Student: An arginine on a helix of the bacterial transcriptional regulator MraZ sits between a proline and an alanine in the patch facing this antibody Fv. How do changes to the antibody affect the fit around it?

The target is: MFRASSFHTIDPKGRIIVPARFRDDIRAGGADGVMVSILDKALYAYTFNEWQAIEKKILSAKSEPMRRFKRFFLGNACECLCDKQGRILIPPSIRAYAGLEKEIVLVGMLDHFEIWSREQWDRENNLMEEELEKKEVREAIASLGL

The starting antibody is: VH: QVQLKESGPGLVAPSQSLSITCTVSGFSLDDYNVNWVRQPPGKGLEWLGMIFFDGSTLYNSALKSRLSISKDNSKSQVFLKMNSLHTDDTARYYCARTKSNYMNYWGQGTTLTVSS VL: DIQMTQSPASLSASVGETVTITCRASGNIKKDLAWYQQKQGKSPQLLVYYATSLADGVPSRFSGSGSGTQYSLKINSLQPEDFGSYYCQHIYLLPYTFGGGTKLEIK

Tutor: Every structure and outcome here is computed, not measured. H: and L: mark the antibody's heavy and light chains, and unprefixed residues belong to the target. Numbering is sequential along each chain.

Student: Is binding up, down or flat after L:Y96F?

Tutor: Up, by prediction. In CDR-L3, the tyrosine grazes A96 and Y97, while phenylalanine grazes only A96. Elsewhere, H:F53 gains contact with E101. Shedding a hydroxyl may suit the nonpolar alanine nearby, though such light contacts leave the reason uncertain. The change enters the parent sequence, the best design so far.

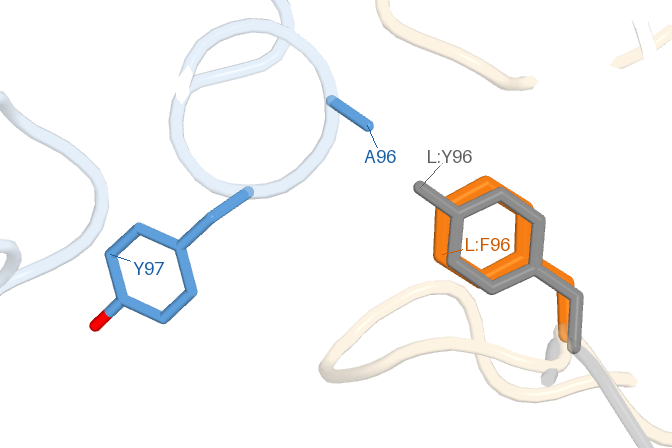
L:Y96F beside A96 and Y97, with the old side chain gray, the new one orange and target residues blue. The close-ups each come from a single predicted structure, whose polar contacts are dashed; the text follows the consensus of the predictions, so the two can differ.

Student: H:F52D would impair recognition of the target. True?

Tutor: True, predicted recognition is impaired. This CDR-H2 phenylalanine lies against P92, R95 and A96, and with aspartate the antibody has no reliable placement. A short, charged group is probably a poor cover for proline, alanine and the arginine's hydrocarbon stem. The parent sequence stands.

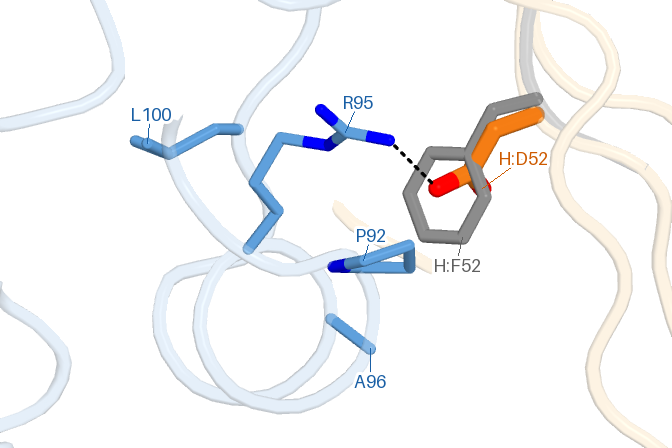
H:F52D with P92, R95, A96 and L100.

Student: Assume H:K99V is introduced. Is binding predicted to drop?

Tutor: No, it is predicted to stay about level. Lysine and valine both rest against E119 from CDR-H3, which suggests that the lysine's charge adds little in this setting. H:K99 stays.

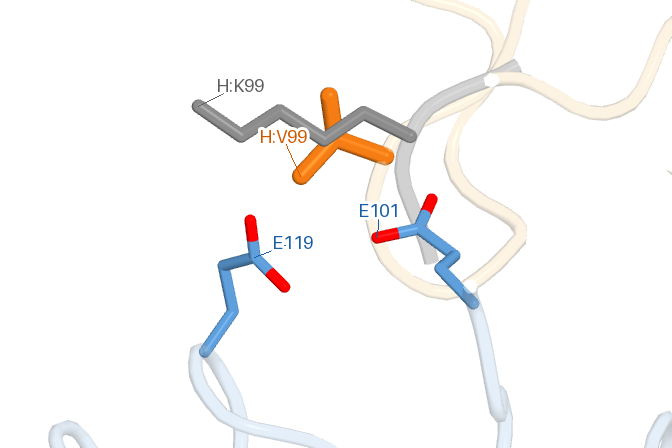
H:K99V with E101 and E119.

Student: Do H:F52Q and L:L94W together rate as positive, negative or null for affinity?

Tutor: Strongly negative, the prediction says. In the parent sequence, H:F52 covers P92, R95 and A96, and L:L94 in CDR-L3 meets S93. The variant has no dependable binding arrangement. Polar glutamine may suit the helix poorly, or tryptophan may crowd it, but their effects cannot be separated. Neither is kept.

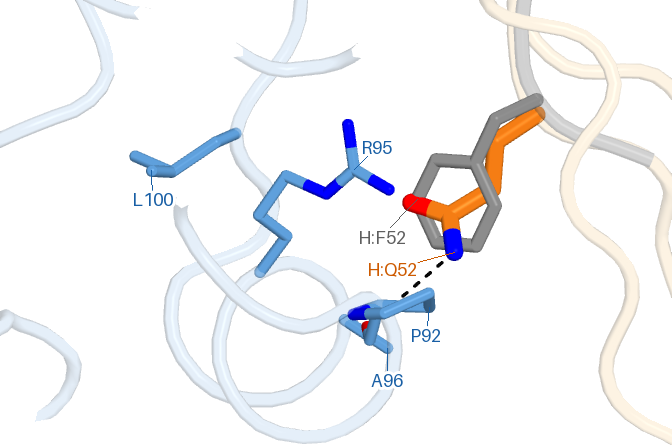
H:F52Q with P92, R95, A96 and L100.

Student: Is H:Y102R harmful or helpful?

Tutor: Helpful, as modelled. The CDR-H3 tyrosine makes no lasting contact, whereas arginine forms a salt bridge with E119. L:Y50 also gains a hydrogen bond to that glutamate. A long, positive side chain seems well matched to this acidic spot, and H:R102 joins the parent sequence.

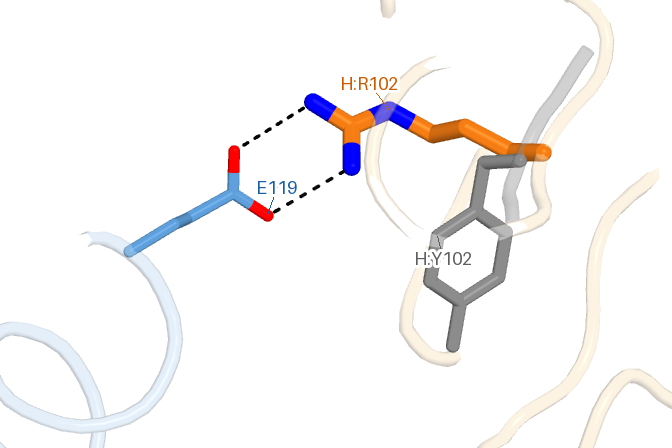
H:Y102R with E119.

Student: How does L:K30Y affect the thermodynamic favourability of binding?

Tutor: It is predicted to be essentially unaffected. This CDR-L1 lysine has no consistent partner in the parent sequence, and tyrosine only brushes R123, probably too lightly for the ring to matter. The lysine remains.

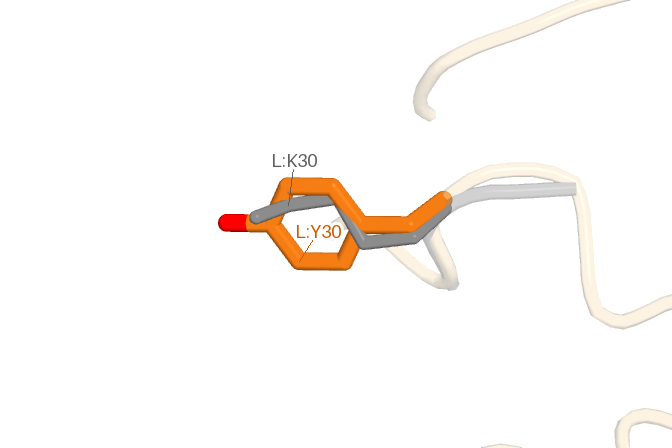
L:K30Y, with no target residue near enough to be drawn.

Student: Up, down or flat after H:S56L with H:R102K?

Tutor: Predicted binding is far down. H:S56 in CDR-H2 sits against P92 and hydrogen-bonds to R95, while H:R102 pairs with E119. With both replaced, the antibody's position is uncertain. Leucine lacks serine's hydroxyl, and lysine keeps the charge but offers less reach and different hydrogen bonding. Either could be responsible, and both are set aside.

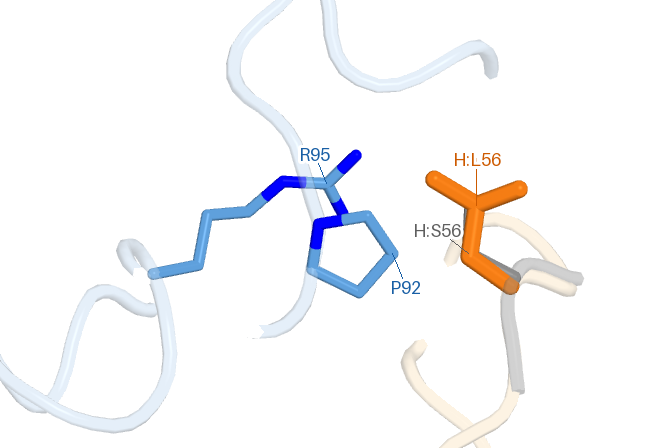
H:S56L with P92 and R95.

Student: Combining H:F53Y and L:K31I would impair recognition. True?

Tutor: True, and severely so in the prediction. H:F53 in CDR-H2 nestles against I10, E101 and K102, while L:K31 in CDR-L1 just reaches R123. No trustworthy pose emerges for the variant. The added hydroxyl might not fit, or isoleucine might suit the interface edge poorly, but neither is tested alone. The parent sequence is unchanged.

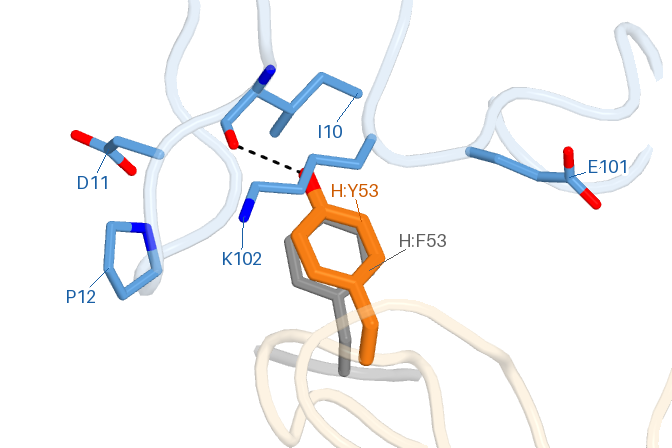
H:F53Y with I10, D11, P12, E101 and K102.

Student: Suppose L:Y50H is introduced. Is binding expected to drop?

Tutor: No, it is expected to hold roughly steady. The CDR-L2 tyrosine hydrogen-bonds to E119 and leans on both E119 and R123. Histidine contacts R123 and hydrogen-bonds there instead, so one polar ring seems able to stand in for the other. L:Y50 is retained.

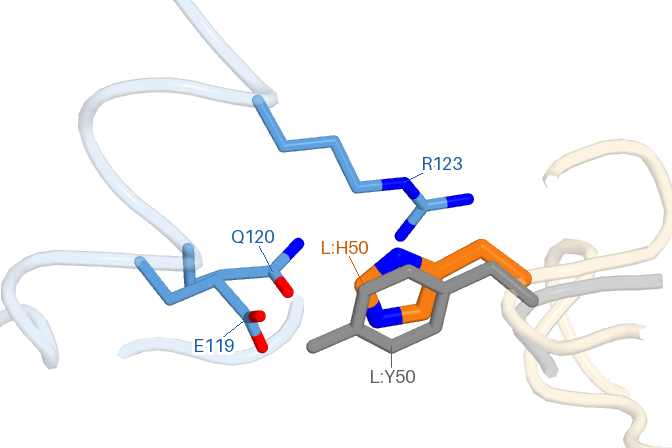
L:Y50H with E119, Q120 and R123.

Student: Is H:N101E positive, negative or null for affinity?

Tutor: Negative, by a large computed margin. This CDR-H3 asparagine hydrogen-bonds to the backbone of A96, and the glutamate variant cannot be placed with confidence. Asparagine's amide can donate a hydrogen bond to a backbone carbonyl. The longer, charged glutamate cannot, which may explain the loss. H:N101 stays.

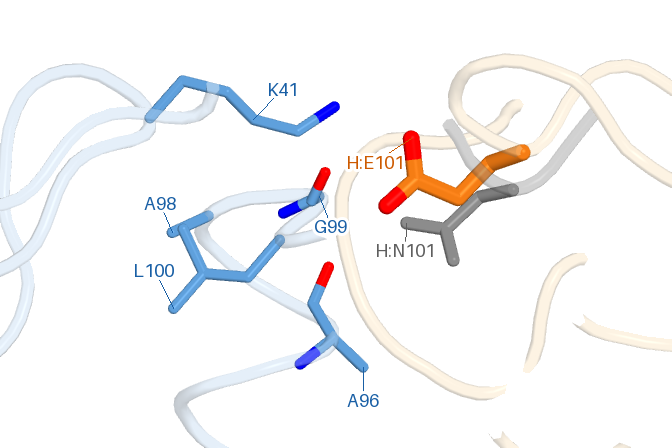
H:N101E with K41, A96, A98, G99 and L100.

Student: Is H:F52M together with H:S100R harmful or helpful?

Tutor: Helpful, according to the prediction. Methionine covers P92, R95 and A96 as phenylalanine does, so a flexible nonpolar chain appears acceptable there. In CDR-H3, serine's hydrogen bond to E119 gives way to an arginine that lies against G99, hydrogen-bonds to Q120 and makes a backbone hydrogen bond to E101. H:D54 loses a hydrogen bond to the G14 backbone. The credit belongs to the pair, and both enter the parent sequence.

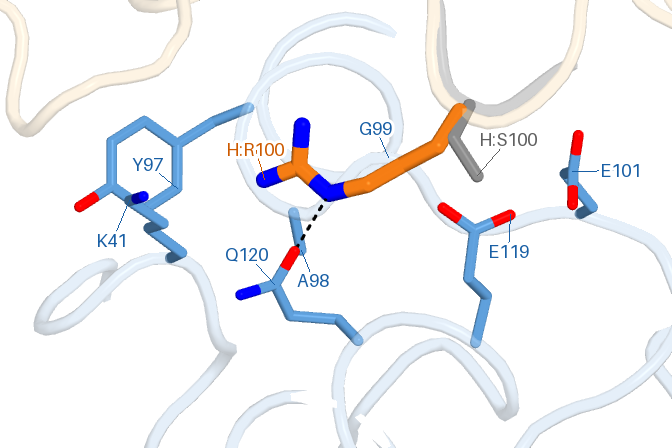
H:S100R with nearby residues including G99, E101, E119 and Q120.

Student: What does L:K31D do to the favourability of binding?

Tutor: It is predicted to go up. Old and new side chains both only skim K41, and H:K99 loses a salt bridge with E119, so the contacts do not explain the gain. Replacing a positive charge with a negative one near K41 may help at a distance. L:D31 is carried forward.

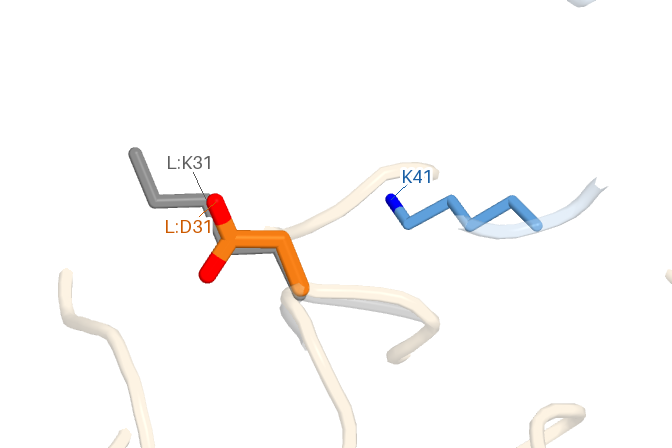
L:K31D with K41.

Student: Is binding up, down or flat after H:R100E?

Tutor: Down, as computed. Glutamate keeps the backbone hydrogen bond to E101 and adds a hydrogen bond to S117, but gives up G99 and Q120 and presses against E119. Repulsion between the two acids is a plausible cause. Elsewhere, H:D54 gains contact with P12, and L:I91 replaces L:K30 in making a backbone hydrogen bond to K41. The parent sequence keeps H:R100.

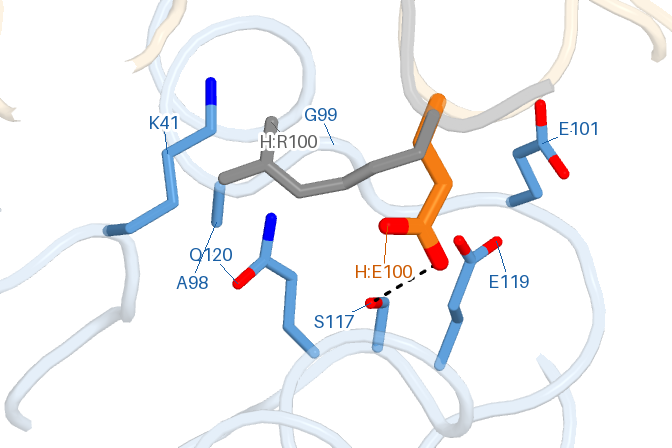
H:R100E with nearby residues including G99, E101, S117, E119 and Q120.

Student: H:L58A with L:D31T would impair recognition. True?

Tutor: True, modelled recognition is greatly impaired. H:L58 in CDR-H2 rests on P92 and S93, and L:D31 lightly touches K41. The variant has no well-defined position on the target. Alanine removes nonpolar bulk and threonine removes a possibly useful charge, but the share of each is unknown. Neither is adopted.

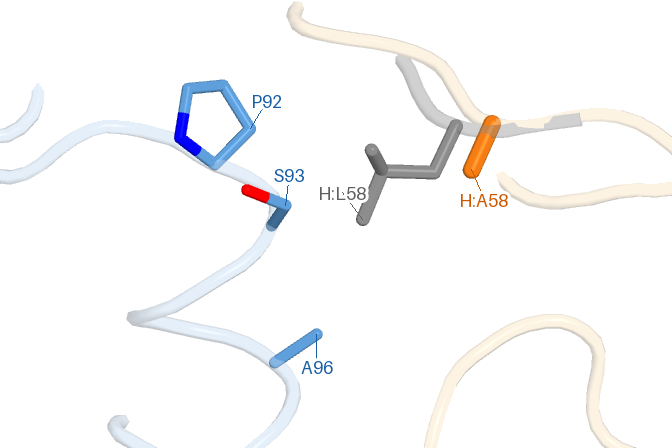
H:L58A with P92, S93 and A96.

Student: If H:D54L is introduced, is binding predicted to drop?

Tutor: Yes, it is predicted to drop sharply. The CDR-H2 aspartate sits against K13 and G14 and forms a salt bridge with R95. With leucine, no convincing pose is found. Losing the arginine's charge partner is a likely reason, and H:D54 stays.

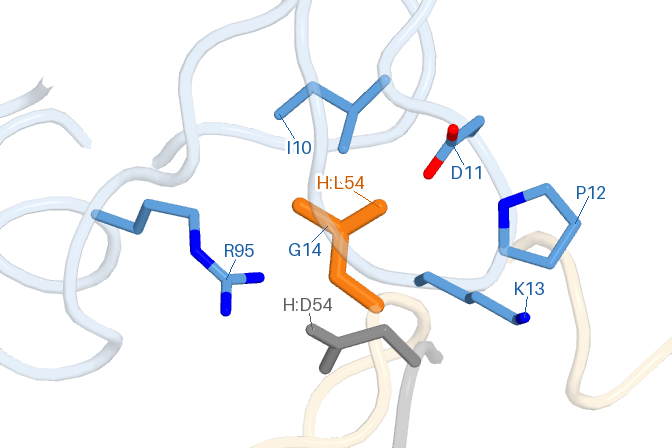
H:D54L laid onto the parent sequence's pose, with I10, D11, P12, K13, G14 and R95.

Student: Which design comes out best overall?

Tutor: The one carrying H:F52M, H:S100R, H:Y102R, L:K31D and L:Y96F. It is predicted to bind far better than the starting antibody, and its interface is modelled with confidence.

Its sequence is: VH: QVQLKESGPGLVAPSQSLSITCTVSGFSLDDYNVNWVRQPPGKGLEWLGMIMFDGSTLYNSALKSRLSISKDNSKSQVFLKMNSLHTDDTARYYCARTKRNRMNYWGQGTTLTVSS VL: DIQMTQSPASLSASVGETVTITCRASGNIKDDLAWYQQKQGKSPQLLVYYATSLADGVPSRFSGSGSGTQYSLKINSLQPEDFGSYYCQHIYLLPFTFGGGTKLEIK

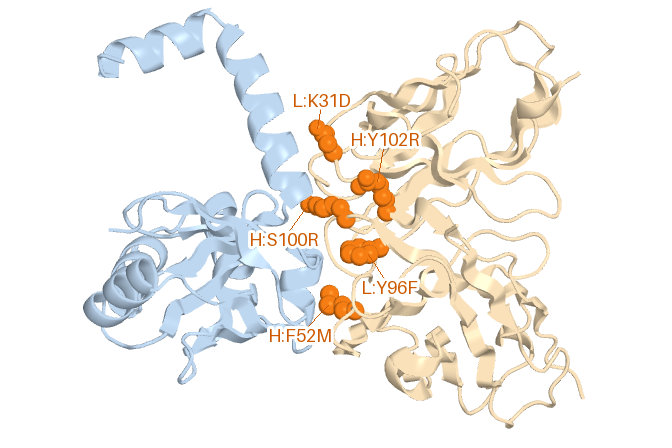
The whole final complex, with the target pale blue, the antibody pale orange and side chains that differ from the start as orange spheres.

Student: What does this target want from a binder?

Tutor: The predictions favor nonpolar cover over P92, R95 and A96, from methionine or phenylalanine at H:52. They also favor aspartate at H:54 to pair with R95, and asparagine at H:101 to reach the A96 backbone. H:F53, H:S56, H:L58 and L:L94 fill out this surface, though they are only ever changed alongside another residue.

Around E119 and Q120, the predictions favor arginines at H:102 and H:100. On the light chain, they prefer aspartate at L:31 near K41 and phenylalanine at L:96, and they tolerate H:K99V, L:K30Y and L:Y50H. They argue against leucine at H:54 and against acidic side chains at H:52, H:100 and H:101.